# Designing a minibinder for 8-oxo-dGTP diphosphatase

Our target is 8-oxo-dGTP diphosphatase from Heliobacterium mobile.

Target sequence: MKQVTAAILTQGDHIFIARRKAGSNLAGKWEFPGGKTEPGETPEQCLVREMQEEFGITVAVGGFFEESIYHYENGTIQLLAYWTKWIDGEMTPTVHDDVQWVPIEELKDYEFAPADIPFVEKLRGGSSAI

Starting binder: QPRAAALSYLNDPAVVERIAERLAAALRAGRPPPPGYTDEELRVFLAQMRRLGMSPERYGLPADVSVEELVRRFRRPAQ

Predicted complex (target, then binder):
């Protein structure tokens, strides 16, 4: 089982989502961005590194949001999502072809990768006490 | 239920310090900093500065900065 991270990156009541470039099974699908953890790296450290690599930004990682375990035909991933906040840097996507800041109520209008769907459901169905 | 978890990034003194520097820069420029902060985020941020013993002016904020002034000046509702 591969451990992968996801950023629930907020700006007010808007959530950051990104769409991977063509050339993958998930082309055209939206995701909460992140990446695979590396040896010796915590999920939080992974998120800081991945957000820098993929978007050129520094994030602060907050509390754990949710886990999604998804069974692909070629393996299982454990997707760990954390609340995050953009605190420095200029947004420069490097591996995604589109990014959006989306109000929670509009997340239903985007087609997400399957592993990310439980996070969309929790954001839309959970009380956002913020 | 995850309100505290969504704001827990403000528990880190280094993050609070970086935010203070960005807000101070925005005040000097007369515009809100990117990204925007909610009213609640600004209130928790100032409470954290006080709890951590961080003097606003050492980080470039006015010494008499208040929650209400920051909330009014830097609140930028998401669309």
């Amino acid at each position: 089982m591969k451990q992968v991270t996801a950023a629930i990156l907020t700006q007010g009541d808007h959530i950051f989502i990104a769409r991977r470039k063509a050339g993958s099974n998930l082309a055209g699908k939206w995701e909460f961005p992140g990446g695979k953890t590396e040896p010796g790296e915590t999920p939080e450290q992974c998120l800081v590194r991945e957000m820098q690599e993929e978007f050129g930004i520094t994030v602060a990682v907050g509390g754990f949001f949710e886990e999604s375990i998804y069974h692909y035909e070629n393996g299982t991933i454990q997707l760990l999502a954390y609340w995050t906040k953009w605190i420095d840097g200029e947004m420069t996507p490097t591996v995604h072809d589109d990014v959006q800041w989306v109000p929670i109520e509009e997340l239903k209008d985007y087609e997400f990768a399957p592993a990310d769907i439980p996070f969309v459901e929790k954001l839309r169905g959970g009380s956002s006490a913020i | 239920q995850p309100r505290a978890a969504a704001l827990s990034y403000l528990n880190d003194p280094a993050v609070v310090e970086r935010i203070a520097e960005r807000l101070a820069a925005a005040l000097r420029a007369g515009r809100p900093p990117p990204p925007g902060y909610t009213d609640e985020e600004l209130r928790v941020f100032l409470a954290q500065m006080r709890r951590l013993g961080m003097s606003p002016e050492r980080y470039g904020l006015p010494a008499d900065v208040s929650v209400e002034e920051l909330v009014r000046r830097f609140r930028r509702p998401a669309q």

Every structure and binding effect here comes from computation, not measurement.

## Binder Thr3, Arg37 and Asp40

With threonine in place of Arg3, arginine in place of Tyr37 and aspartate in place of Glu40, predicted binding falls. Neither design docks convincingly, so contacts cannot tell us why. The start remains our running best.

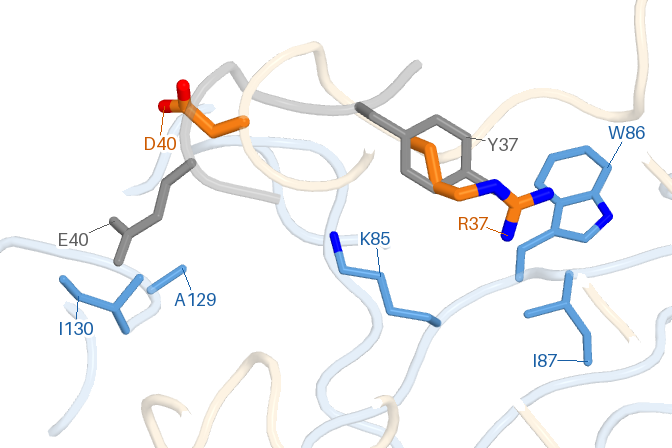
Binder changes Tyr37 to arginine and Glu40 to aspartate, with old side chains gray, new ones orange, and target residues, including Lys85, Trp86 and Ile87, blue. Only one of the repeated predictions is pictured each time, with dashes for its possible hydrogen bonds; only those that persist from model to model count as bonds in the text.

## Binder Val34 and Glu35

Valine in place of Pro34, with glutamate in place of Pro35, strengthens predicted binding. A credible pose emerges, although Glu35 only grazes target Gln11 and Val34 makes no lasting contact. Perhaps losing two rigid prolines lets this loop settle. We keep both changes.

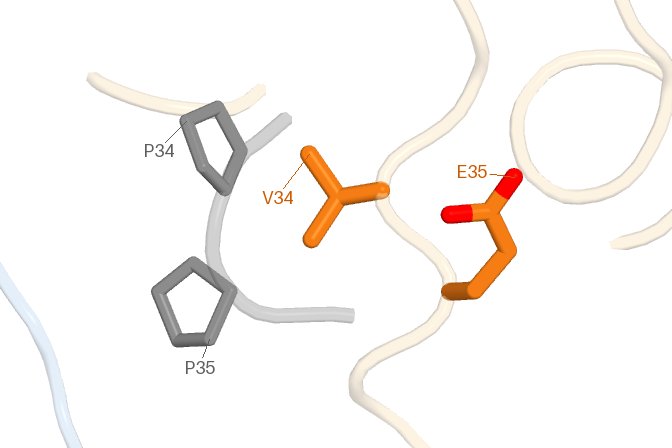
Valine and glutamate in place of binder Pro34 and Pro35, with the old binder laid onto the new pose.

## Binder Gln6 and Pro35

Put simply, glutamine in place of Ala6 and proline in place of Glu35 should make this binder stick more tightly. Gln6, in the first helix, still lies against target Trp83 and adds a hydrogen bond to target Thr10. The restored proline rests on target Trp86 and Ile87. Either could help, and both carry forward.

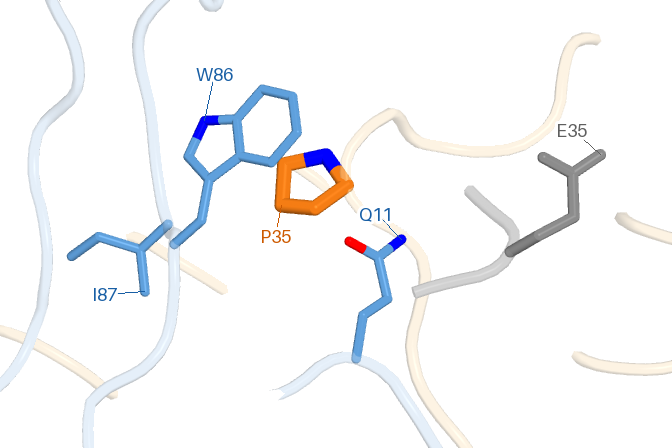
Proline in place of binder Glu35 near target Gln11, Trp86 and Ile87, with the old binder laid onto the new pose.

## Binder Lys3, Glu6 and Met40

With lysine in place of Arg3, glutamate in place of Gln6 and methionine in place of Glu40, predicted binding falls sharply. Only position 6 holds steady contacts, and it loses its hydrogen bond to target Thr10. A negative charge beside target Trp83 may be costly. We discard this mutant.

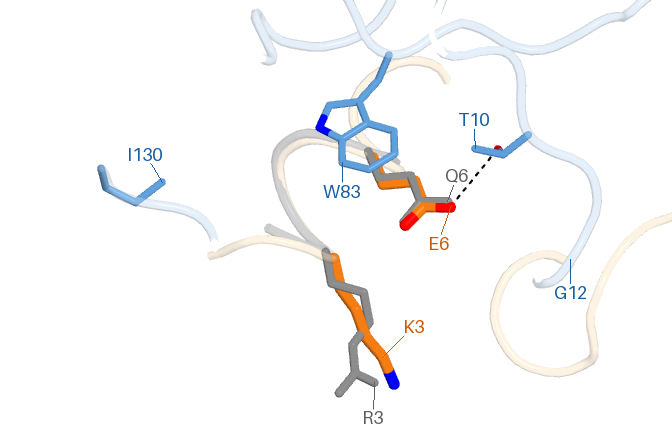
Lysine and glutamate in place of binder Arg3 and Gln6, with target Thr10, Gly12, Trp83 and Ile130.

## Binder Ala2 and Leu76

Alanine in place of Pro2, with leucine in place of Arg76, leaves predicted binding about as it is. Ala2 just brushes target Trp83, and neither residue at 76 engages the target. The running best stands.

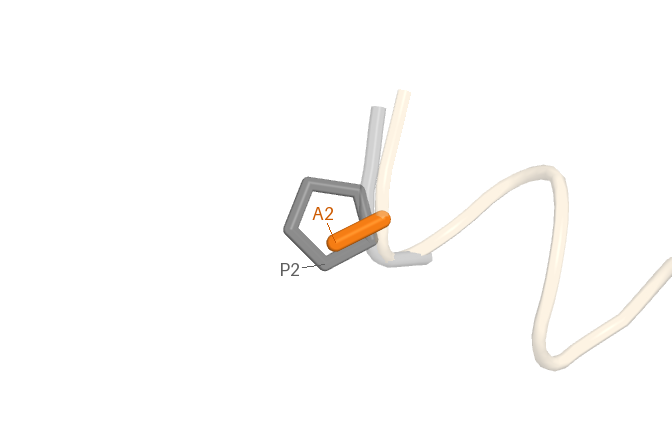
Alanine in place of binder Pro2, with no target residue near enough to draw.

## Binder Gly5 and Tyr6

Glycine in place of Ala5 and tyrosine in place of Gln6 should make this binder stick much as before. Hydrogen bonds to target Gly63 and Thr10 disappear, but the tyrosine ring lies against target Thr10 and Trp83, and binder Ser8 now meets target Gly62. Gains may offset losses. We keep neither change.

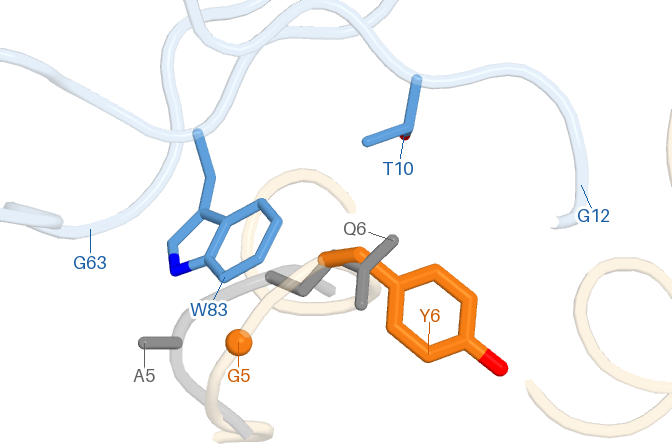
Glycine and tyrosine in place of binder Ala5 and Gln6, with target Thr10, Gly12, Gly63 and Trp83.

## Binder Ala8, Thr66 and Leu76

With alanine in place of Ser8, threonine in place of Ser66 and leucine in place of Arg76, predicted binding rises. Position 8 trades a hydrogen bond to target Gly63's backbone for packing on target Gly62, whose flat surface suits a methyl group. Leu76 now reaches target Gln11, while Thr66 stays clear. Leu76 brought no net gain earlier, so Ala8 is a plausible but unproven cause. All three carry forward.

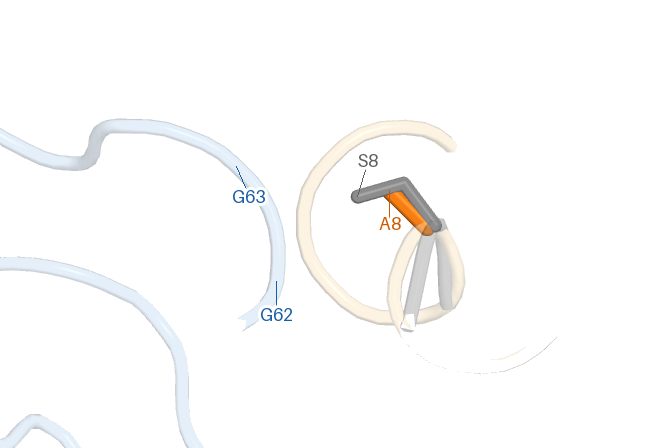
Alanine in place of binder Ser8, beside target Gly62 and Gly63.

## Binder Val5, Ala15 and Met38

Valine in place of Ala5, alanine in place of Val15 and methionine in place of Thr38 greatly weaken predicted binding. Met38 leans on target Gly12, but Val5 loses the backbone hydrogen bond to target Gly63, and Ala15 scarcely reaches target Ala60. The binder shifts, shedding contacts with target Gly62, Lys85 and Trp86. Branched valine may crowd the first helix. The running best stays.

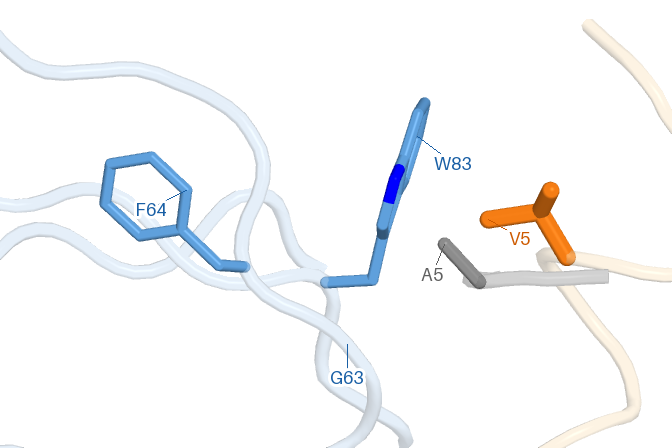
Valine in place of binder Ala5, with target Gly63, Phe64 and Trp83.

## Binder Ala2 and Leu67

Put simply, alanine in place of Pro2 and leucine in place of Val67 should leave the grip about the same. Position 2 skims target Trp83 either way, and position 67 stays off the interface. Neither change is kept.

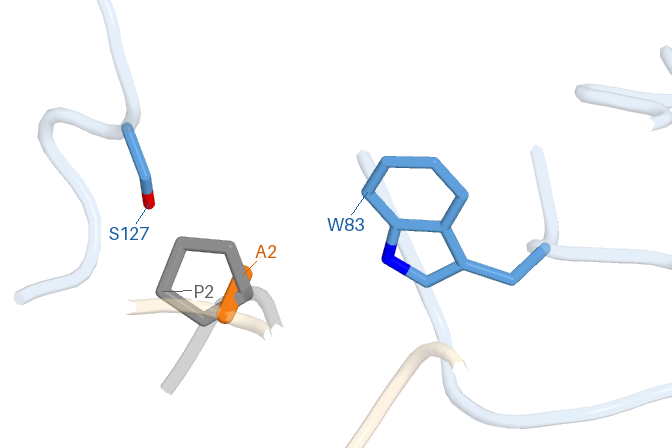
Alanine in place of binder Pro2, near target Trp83 and Ser127.

## Binder Leu5, Trp18 and Thr19

With leucine in place of Ala5, tryptophan in place of Arg18 and threonine in place of Ile19, predicted binding drops steeply. Leu5 preserves the contacts with target Gly63, so suspicion falls on the second helix. There, neutral Trp18 still packs but forfeits the salt bridge to target Asp88, and smaller, polar Thr19 lets go of target Ile87. We set this mutant aside.

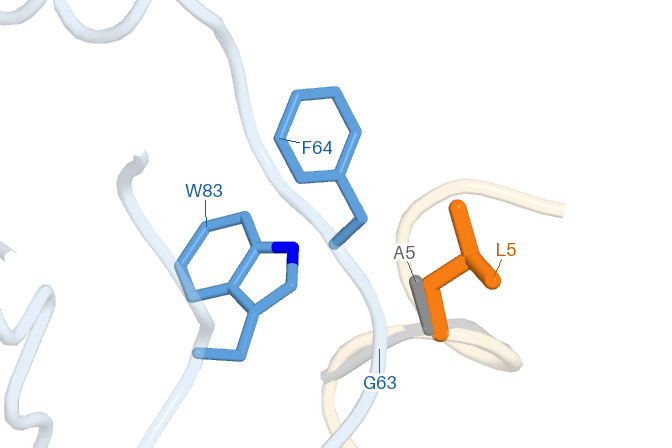
Leucine in place of binder Ala5, with target Gly63, Phe64 and Trp83.

## Binder Leu15 and Arg37

Leucine in place of Val15, with arginine in place of Tyr37, greatly weakens predicted binding. No reliable pose survives. Val15 sat against target Ala60, where leucine may be too long, and Tyr37 lay along target Lys85, which could repel arginine. The running best stands.

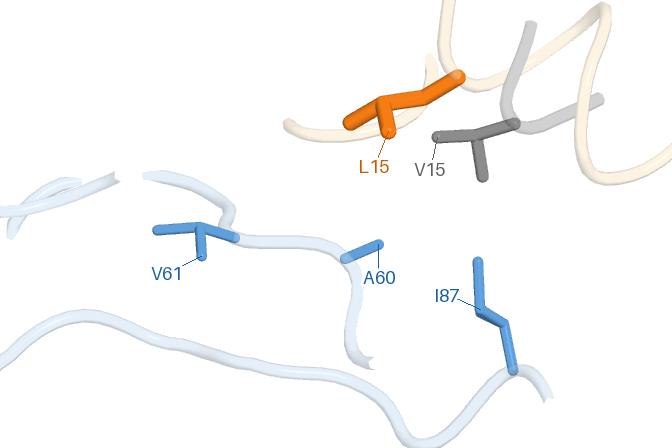
Leucine in place of binder Val15, with target Ala60, Val61 and Ile87.

## Binder Lys41 and Met76

Lysine in place of Glu41 and methionine in place of Leu76 should make this binder stick far less tightly. Again the pose becomes uncertain. Glu41, in the third helix, formed a salt bridge with target Lys85, so repulsion between lysines seems likelier than harm from the milder change beside target Gln11. We keep neither.

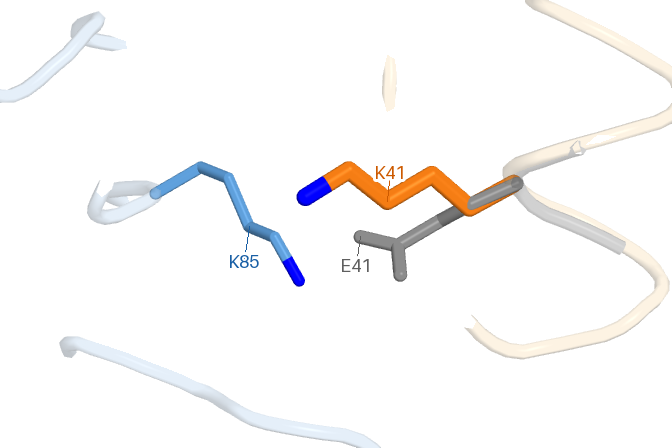
Lysine in place of binder Glu41 near target Lys85, with the mutant laid onto the earlier pose.

## Binder Lys2, Val19 and Arg79

With lysine in place of Pro2, valine in place of Ile19 and arginine in place of Gln79, predicted binding falls. Lys2 gains packing on target Trp83, but Val19 loses target Ile87 and Arg79 loses target His14. Like threonine, valine seems too short at 19. The running best stays.

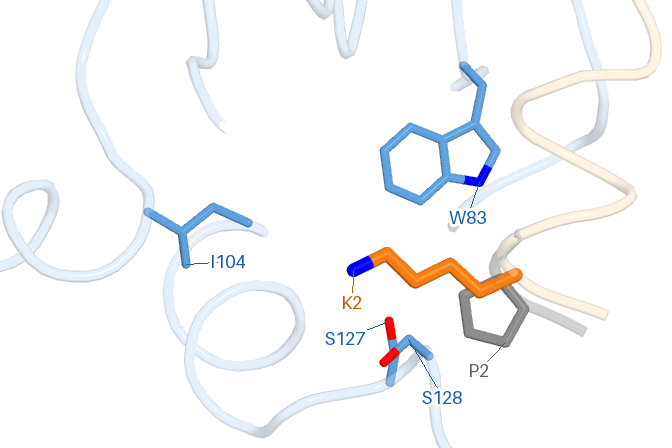
Lysine in place of binder Pro2, with target Trp83, Ile104, Ser127 and Ser128.

## Binder Glu6 and Phe9

Glutamate in place of Gln6, with phenylalanine in place of Tyr9, weakens predicted binding. Phe9 still covers target Ala60 and Lys85, but hydrogen bonds vanish between position 6 and target Thr10, and between binder Gly36 and target Lys85. The Tyr6 mutant managed without the first, so glutamate's charge or the missing hydroxyl may matter more. We discard both changes.

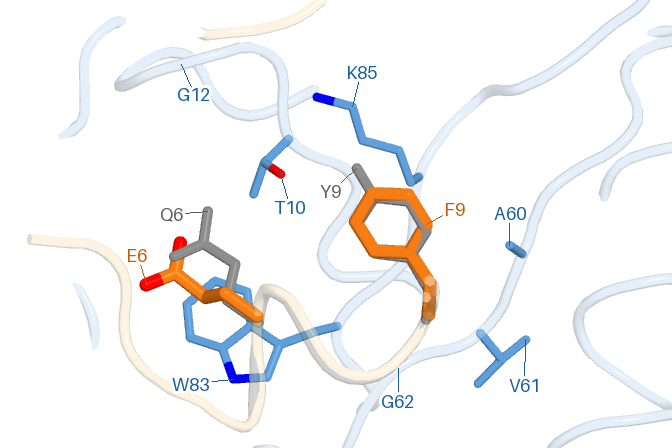
Glutamate and phenylalanine in place of binder Gln6 and Tyr9, with target residues including Thr10, Ala60, Trp83 and Lys85.

## Binder Lys18 and Lys41

Put simply, lysine in place of both Arg18 and Glu41 should make this binder stick far less tightly. We get no trustworthy pose. The original residues made salt bridges to target Asp88 and Lys85, respectively. Lys18 keeps its charge while Lys41 reverses it, making Lys41 again the likelier cause. The running best stands.

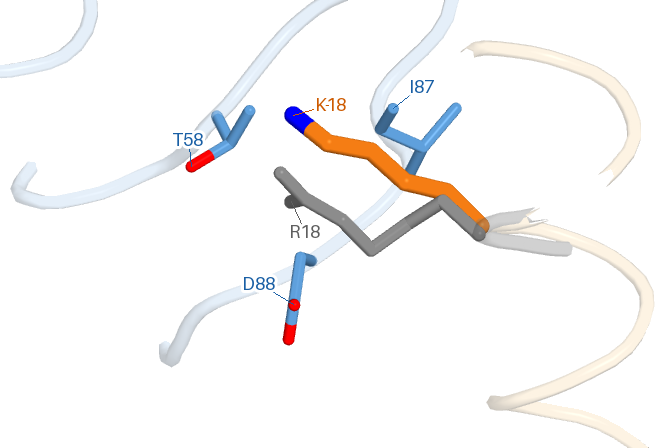
Lysine in place of binder Arg18 near target Thr58, Ile87 and Asp88, with the mutant laid onto the earlier pose.

## Binder Gly35 and Asp41

With glycine in place of Pro35 and aspartate in place of Glu41, predicted binding rises. Position 35 exchanges packing on target Trp86 and Ile87 for backbone hydrogen bonds to target Gln11 and Lys85, plausibly because glycine is flexible and has the amide hydrogen proline lacks. Shorter Asp41 keeps the salt bridge to target Lys85, and binder Val34 gains contact with target Asp88. Both changes carry forward.

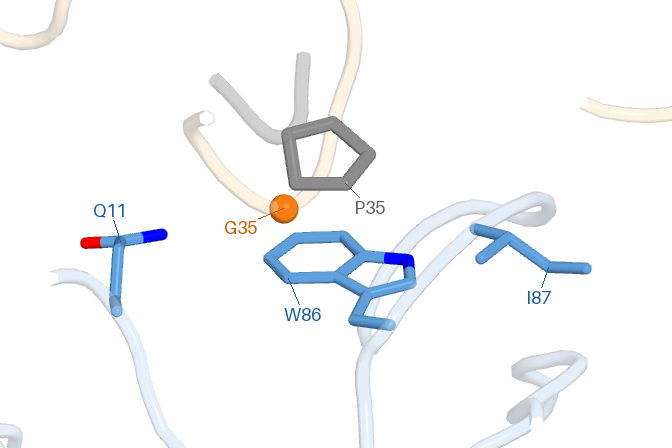
Glycine in place of binder Pro35, with target Gln11, Trp86 and Ile87.

## Binder Ala3 and Phe37

Alanine in place of Arg3, with phenylalanine in place of Tyr37, weakens predicted binding. Position 3 loses its faint contact with target Ala129 and Ile130. Phe37 still lies along target Lys85, but binder Gly36 loses its hydrogen bond there, so tyrosine's hydroxyl may help shape the loop. We keep neither change.

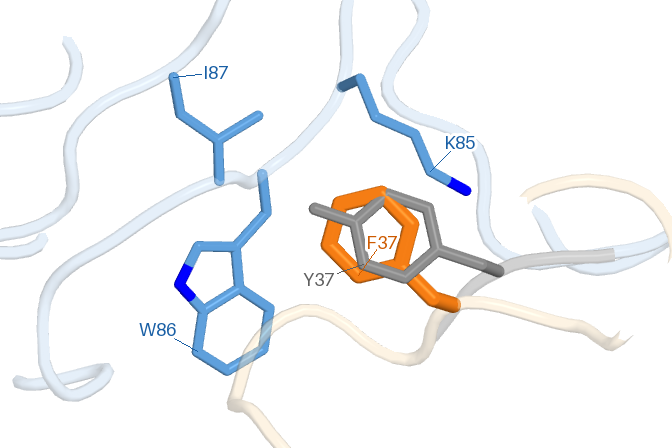
Phenylalanine in place of binder Tyr37, with target Lys85, Trp86 and Ile87.

## What this target wants

The best design overall is the mutant that introduced Gly35 and Asp41. It docks confidently and is predicted to bind far better than the start.

Final binder: QPRAAQLAYLNDPAVVERIAERLAAALRAGRPPVGGYTDEDLRVFLAQMRRLGMSPERYGLPADVTVEELVRRFRLPAQ

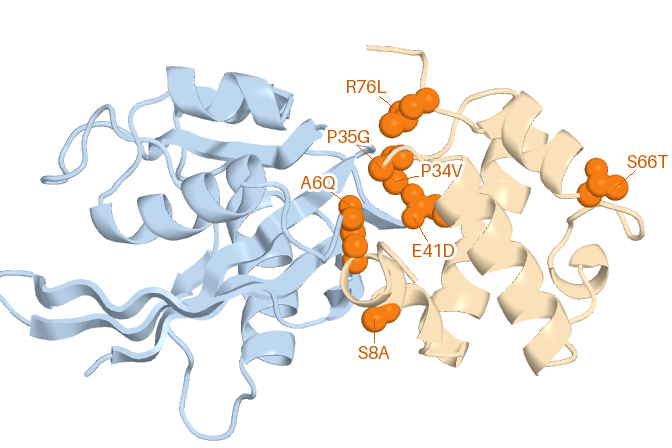
The final complex, with the target pale blue, the binder pale orange and side chains that differ from the start as orange spheres.

The predictions favor a binder lying across the target's strands. In the first helix, they favor small Ala5 and Ala8 against target Gly63 and Gly62, an uncharged residue at 6 on target Trp83, and Tyr9 over target Ala60 and Lys85. In the second, hydrophobic Val15 and Ile19 fit target Ala60 and Ile87, while positive Arg18 and Arg22 pair with target Asp88.

Target Lys85 is a hub, engaging the backbone of binder Gly35 and Gly36, the Tyr37 ring and an acid at 41. Nearby, binder Val34 covers target Trp86 through Asp88, and binder Leu76 and Gln79 meet target Gln11 and His14.

The predictions argue against positive charge at binder positions 37 and 41, glutamate at 6, resizing Val15, shortening Ile19, enlarging Ala5 and removing the hydroxyl from Tyr9 or Tyr37. Because every mutant combines changes, each of these preferences remains an inference.